The target was a MmcQ/YjbR family DNA-binding protein from Lactobacillales.

Target sequence: MTTREEVLSYVENNYQTKPEMTFKKFPTYCILRHKDNNKWYGLIMNVSKRKIGIASDELIDILDVKVETELIGALLQKEGYHPGYHMNKERWVSIDLNSISEFTEIKEMIDNSFKMTS

Starting minibinder: MSEREEIIELLEHFAKALKRYPSSELEELKRLAREAKRNPDDEALLLRLARKAERVEDPELNFLGAALREAVIRYARRERGEPPEEDEEDE

Computed backbone of the complex, before any changes:
């Protein structure tokens, strides 16, 4: 199971990202922002599964990342991948972090989003 | 924090995000955001701002637009005495 702590440690160590929690209404939301161009390359949110279309009140950590538009359809077939919550669903996906067993998969998604937003 | 206070907070974040753009970019969005700050109870104006922000190629503005739209809908439903609707895509 992948955790938000693994994500935060990775981006701090590999991209020198200092995660930002700037919303008073959403104190657990973490913005992952490029240092040089200020663009977001990721967003971690704690939300009810209802926000991703599942009839459950369970709270989960999702990671929003940018992906190639042509890959959206294939990614949404995978377990734990959902249309990008609060993002452009033609360019972003939401990943249920705890549903992904290997951090390497999340690492690759982060790296791709970082590259696409450079 | 009430929905109205959430809307005001989101409008302040809009202003901050838009300052990163040169004065010649996103002029209509900047004008809508300024007008919304002066008229934070104008539902139609807030929804127009939100939907325009959701269409810009900027994830921060997309997030702010989506969050604002949801807050405005919740606030409007509460003002009419309707039960809260769960946040759902495209509902």
């Amino acid at each position: 199971m992948t955790t938000r702590e693994e994500v935060l440690s990775y981006v701090e160590n590999n991209y020198q990202t200092k995660p930002e929690m700037t919303f008073k209404k959403f104190p657990t939301y973490c913005i992952l922002r490029h240092k040089d161009n200020n663009k977001w390359y990721g967003l971690i949110m704690n939300v009810s599964k209802r926000k991703i279309g599942i009839a459950s009140d369970e709270l989960i950590d999702i990671l929003d990342v940018k992906v190639e538009t042509e890959l959206i359809g294939a990614l949404l077939q995978k377990e734990g991948y959902h249309p990008g919550y609060h993002m452009n669903k033609e360019r972003w996906v939401s990943i249920d972090l705890n549903s992904i067993s290997e951090f390497t998969e999340i690492k690759e998604m982060i790296d791709n989003s970082f590259k696409m937003t450079s | 924090m009430s929905e109205r206070e959430e809307i005001i907070e989101l409008l302040e974040h809009f202003a901050k995000a838009l300052k990163r753009y040169p004065s010649s970019e996103l002029e209509e969005l900047k004008r809508l955001a300024r007008e919304a700050k002066r008229n934070p109870d104008d539902e139609a104006l807030l929804l127009r701002l939100a939907r325009k922000a959701e269409r810009v190629e900027d994830p921060e503005l997309n997030f702010l637009g989506a969050a604002l739209r949801e807050a405005v809908i919740r606030y409007a439903r509460r003002e009419r005495g309707e039960p809260p609707e769960e946040d759902e895509e495209d509902e």

All structures and outcomes here were predicted by computation, and none was measured in the laboratory.

The first trial made E60M/N62D in the binder's fourth helix. E60 formed a salt bridge with target R33 and lay against target W40, while N62 grazed target H86 and N88. The variant was predicted to bind far worse than the start and was dropped. It could not be placed reliably on the target. Losing the charge pair was a plausible cause, though N62D may have contributed.

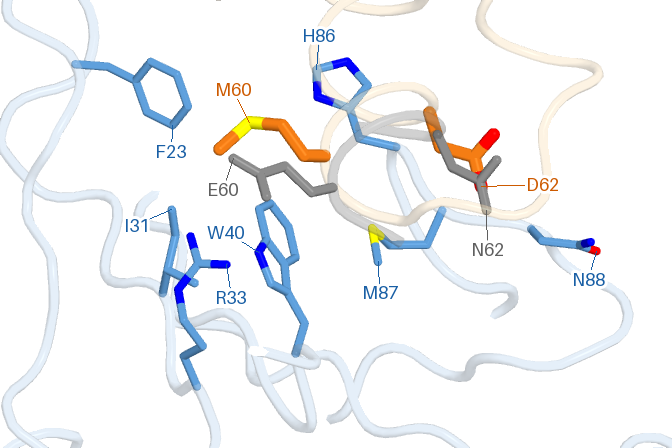
E60M/N62D near target R33, W40, H86 and N88, with old side chains gray, new ones orange and target residues blue. The close-ups each come from a single predicted structure, whose polar contacts are dashed; the discussion ignores those that don't recur across predictions.

Trial 2 tested F63L/E89R. F63 nestled among target F23, Y29, W40, L43 and H86, whereas E89, in the binder's tail, had no steady partner. Predicted binding was worse. L63 gained a backbone hydrogen bond with target H86 but no longer reached target L43, R89 stayed free, and the binder shifted. Leucine probably filled this largely aromatic pocket less well than a ring.

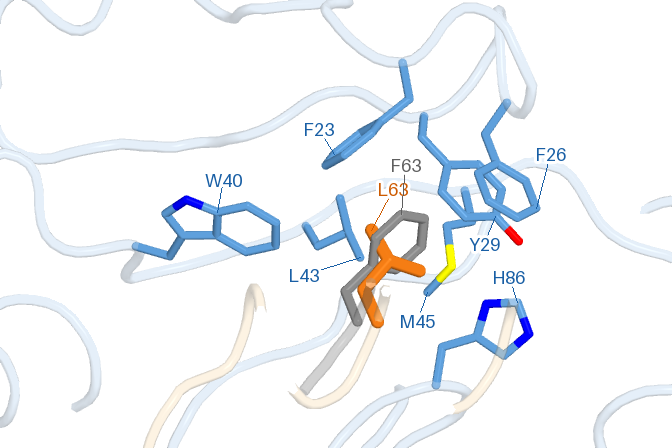
F63L among target F23, Y29, W40, L43 and H86.

In trial 3, E57D shortened a loop residue that formed salt bridges with target K66 and R91. This variant was predicted to bind better and became the working design. D57 kept both bridges, and binder R55 and N62 gained hydrogen bonds to target N88, although the first helix lost some contacts. The shorter acid may have drawn the loop's neighbors closer to the target.

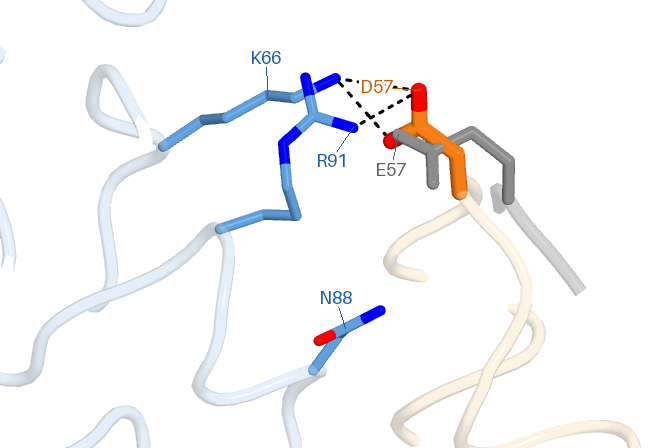
E57D with target K66, N88 and R91.

Trial 4, R55L/N62S, changed both residues now bonded to target N88, of which N62 also rested on target M87. The pair was predicted to bind worse than the working design. L55 made no lasting contact, and S62 only brushed target H86. The lost hydrogen bonds likely mattered, but neither mutation was tested alone.

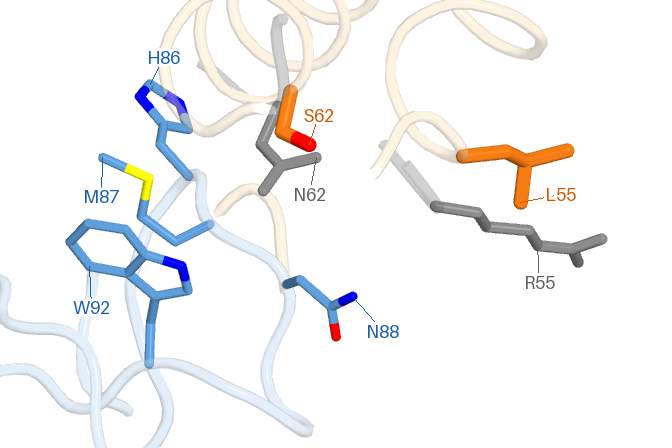
R55L/N62S near target H86, M87, N88 and W92.

Trial 5 placed E54H/R55I in the third helix, where E54 grazed target N88 and R55 made a backbone hydrogen bond to it. Predicted binding hardly changed, so the working design stood. I55 lost that bond while H54 settled against target M87, perhaps an even trade.

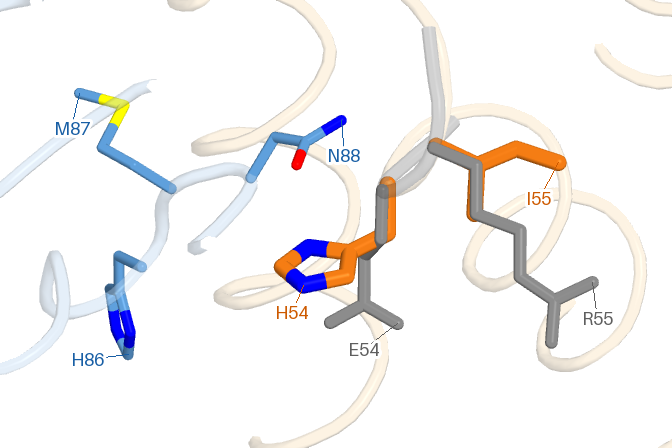
E54H/R55I beside target H86, M87 and N88.

Trial 6 made P59G/E70N in the fourth helix. P59 sat against target W40, M87 and W92, and E70 hydrogen-bonded to target H86. The result was predicted to bind better, and both mutations were carried forward. Each new residue made only slight contact, but binder R20 now reached target N38, and the tail's D87 and E89 met target K51 and Y85. Removing a rigid proline may have let the binder settle differently, although E70N could equally have been responsible.

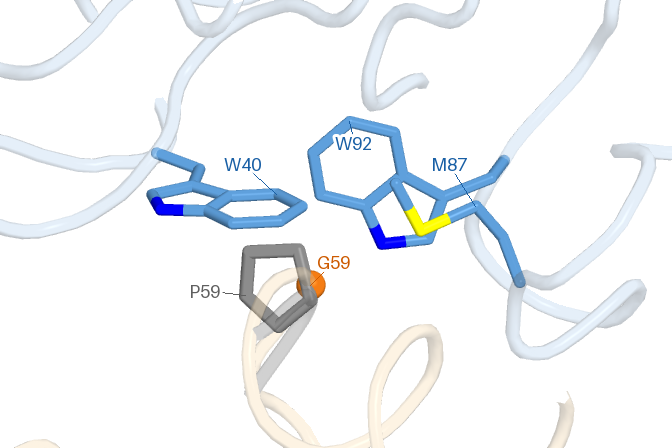
P59G facing target W40, M87 and W92.

E9Y/D58N followed in trial 7. E9, in the first helix, touched target K24 and hydrogen-bonded to its backbone, while loop residue D58 skimmed target K39. The variant was predicted to bind about as well and was not kept. Both replacements reproduced the old contacts, suggesting that neither negative charge was essential.

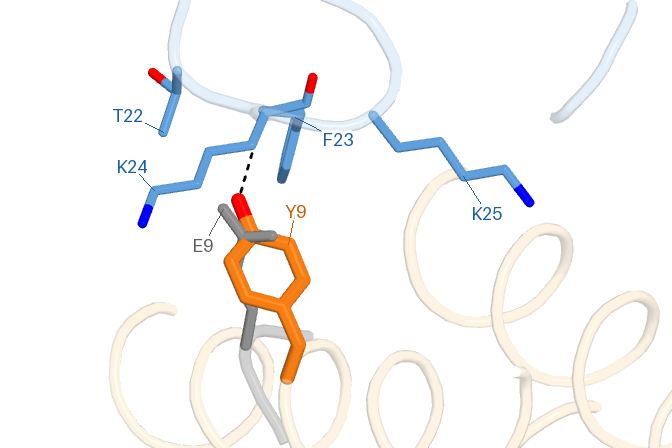
E9Y alongside target T22, F23, K24 and K25.

Trial 8, E54A/V56M, altered residues around the end of the third helix that scarcely reached target N88. Predicted binding stayed level. A54 remained peripheral, and M56 gained a backbone hydrogen bond to target N88 that apparently added little.

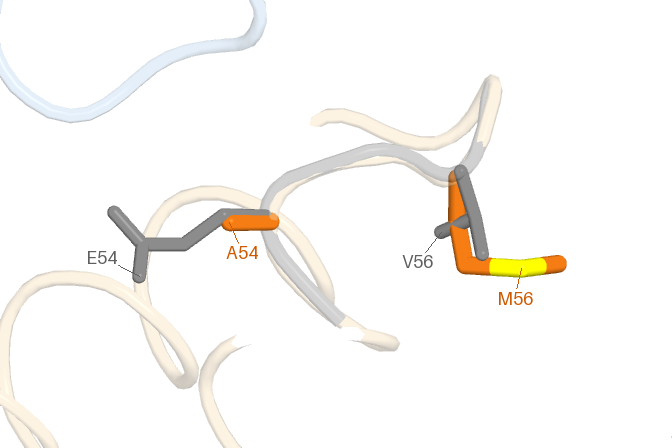
E54A/V56M, with no target residue near enough to draw.

Trial 9 combined E60D/E91Q. E60 still engaged target R33 and W40, and E91, at the tail's tip, brushed target K89. The design was predicted to bind far worse. Yet D60 kept the salt bridge and added a hydrogen bond to target W40, while Q91 stayed marginal, so the contacts did not explain the drop. Together with trial 1, this suggested a need for glutamate's reach as well as its charge, though both trials carried a second mutation.

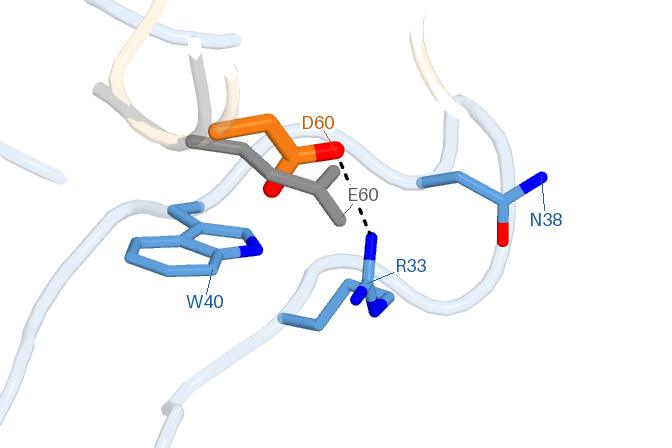
E60D with target R33, N38 and W40.

In trial 10, the fourth helix received N62T/A67L. N62 contacted target M87 and N88, while A67 just reached target F26. There was no clear change in predicted binding. L67 packed against target F23, F26 and H86, but T62 retained only target M87, and binder R55 and F63 lost backbone hydrogen bonds. Added hydrophobic contact may have offset the polar losses.

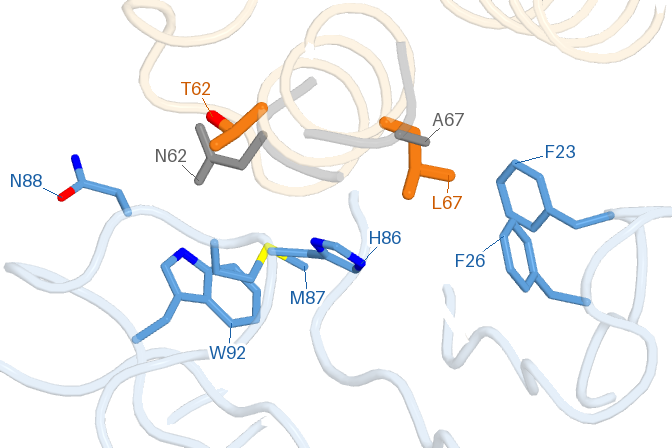
N62T/A67L near target F23, F26, H86, M87 and N88.

Trial 11 tested E89H. In the working design, E89 lay against target Y85, hydrogen-bonded to target H86 and formed a salt bridge with target K89. The variant was predicted to bind much as before. H89 held no steady contact, but binder D90 moved onto target Y85 and H86, possibly standing in for it.

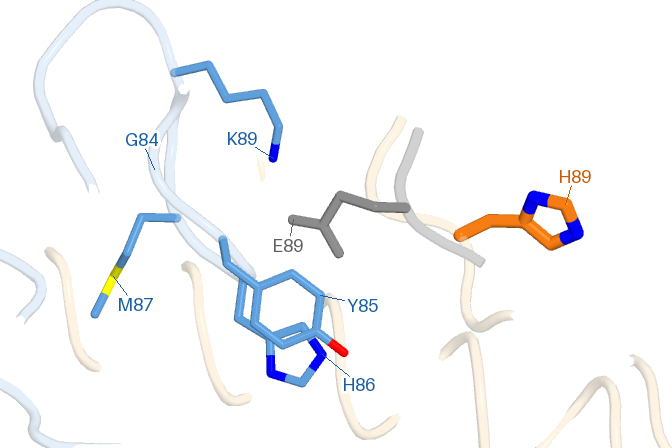
E89H near target Y85, H86 and K89.

Trial 12 paired G59A/E86A. G59 lightly touched target W40, M87 and W92, and the tail's E86 formed a salt bridge with target K51. Predicted binding was essentially unchanged. A59 restored packing on that hydrophobic patch, while A86 gave up the bridge. The effects may have cancelled, or both may have been small.

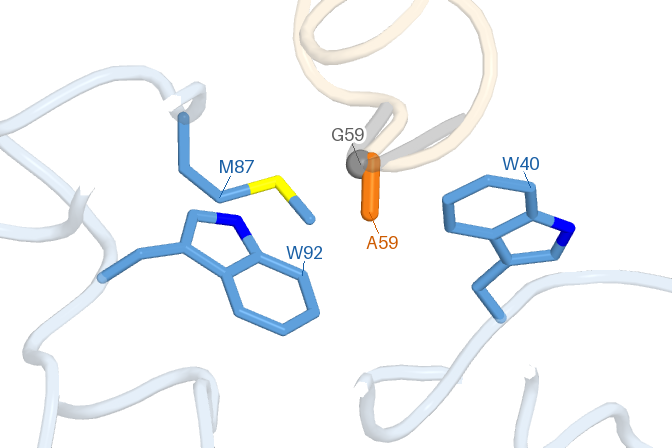
G59A facing target W40, M87 and W92.

With E89M, trial 13 revisited the tail's link to target Y85, H86 and K89. This design was predicted to bind similarly. M89 found no stable partner, implying that the glutamate's contacts were worth little, as can happen when ordering a flexible tail costs entropy.

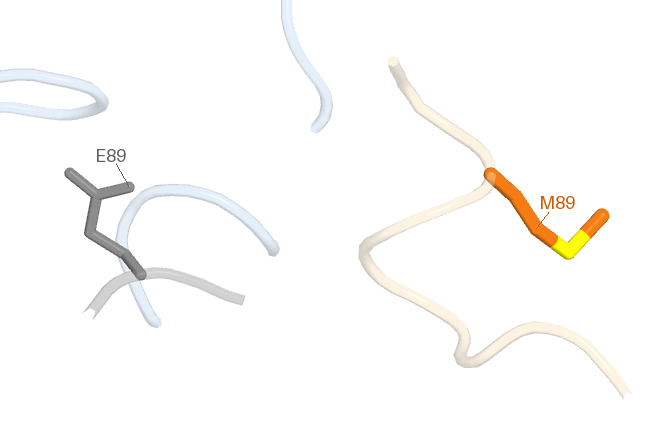
E89M, with the earlier binder overlaid on the new pose and no target residue near enough to draw.

Trial 14 made A67T, at the position bordering target F26. Predicted binding held steady, and the mutation was set aside. T67 did rest against that ring, but the small added surface was apparently insufficient.

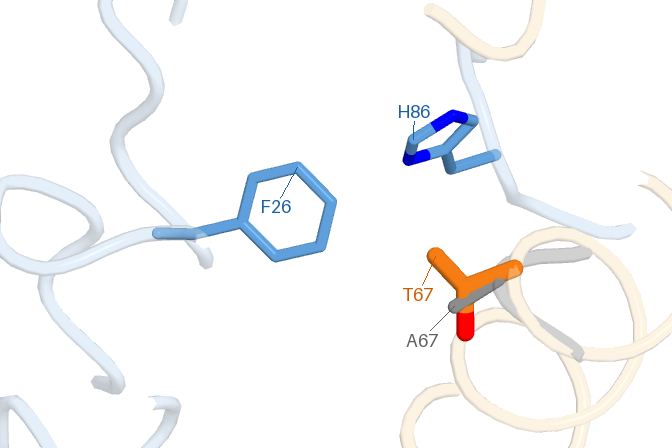
A67T beside target F26 and H86.

In trial 15, E3D shortened a first-helix residue with no regular target contact. It made little difference to predicted binding. D3 grazed target K25 and binder E6 gained a salt bridge to that lysine, perhaps balancing some contacts lost by the tail.

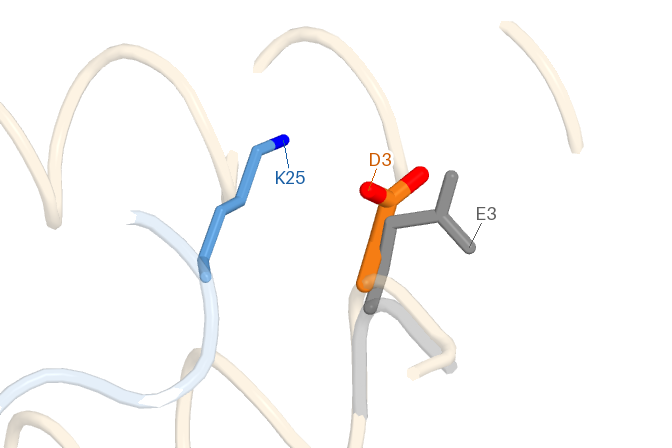
E3D near target K25.

Trial 16 tried L10I, at another first-helix position lacking a steady target partner. The variant was predicted to bind about equally well. I10 also stayed out of the interface, which probably explained the tolerance.

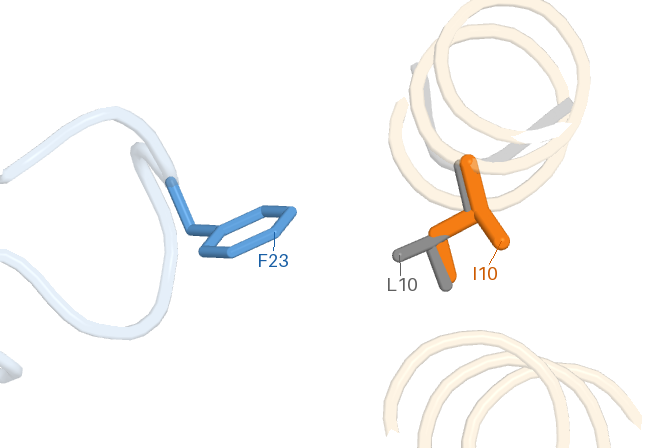
L10I with target F23.

Trial 17 introduced E54R/A67T, where E54 skimmed target N88 and A67 bordered target F26. The combination was predicted to bind better and was adopted. T67 again packed against target F26, and binder D90 gained a backbone hydrogen bond to target K89. Since A67T alone had changed little, the gain seemed to require R54, by itself or with T67. Its own contacts offered no explanation, as it sat near target K89, a normally unfavorable meeting of positive charges.

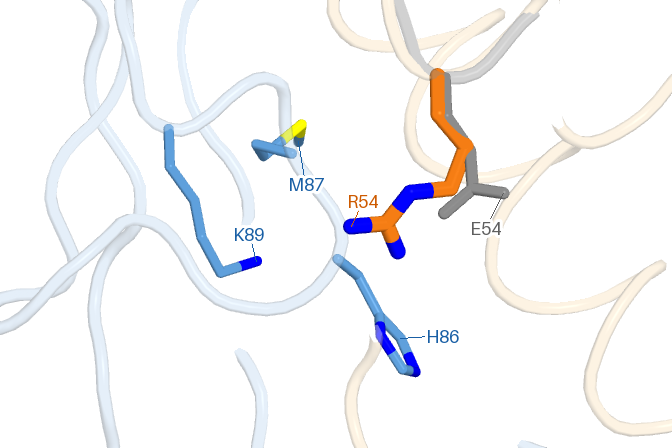
E54R near target H86, M87 and K89.

The best design overall carried E54R/E57D/P59G/A67T/E70N. It was predicted to bind far better than the start, with a confidently modelled interface.

Final minibinder: MSEREEIIELLEHFAKALKRYPSSELEELKRLAREAKRNPDDEALLLRLARKARRVDDGELNFLGATLRNAVIRYARRERGEPPEEDEEDE

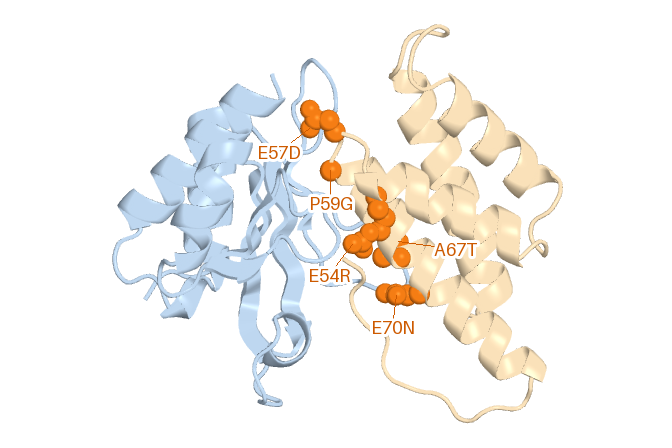
The whole final complex, with the target pale blue, the binder pale orange and side chains that differ from the start as orange spheres.

The predictions favored an interface built on the binder's fourth helix and the preceding loop. They preferred an aromatic F63 in the pocket lined by target F23, Y29, W40, L43 and H86, and acids of the appropriate length: glutamate at 60 for target R33, and aspartate at 57 for target K66 and R91. Hydrogen bonds from binder R55 and N62 to target N88 appeared worth keeping unless new packing replaced them. Glycine at 59 with asparagine at 70, and arginine at 54 with threonine at 67, were favored as pairs, while the tested first-helix positions and tail position 89 were tolerant. The changes to avoid, each seen only in double mutants, were shortening or neutralizing E60, shrinking F63 to leucine, and giving up the bonds to target N88 without compensation.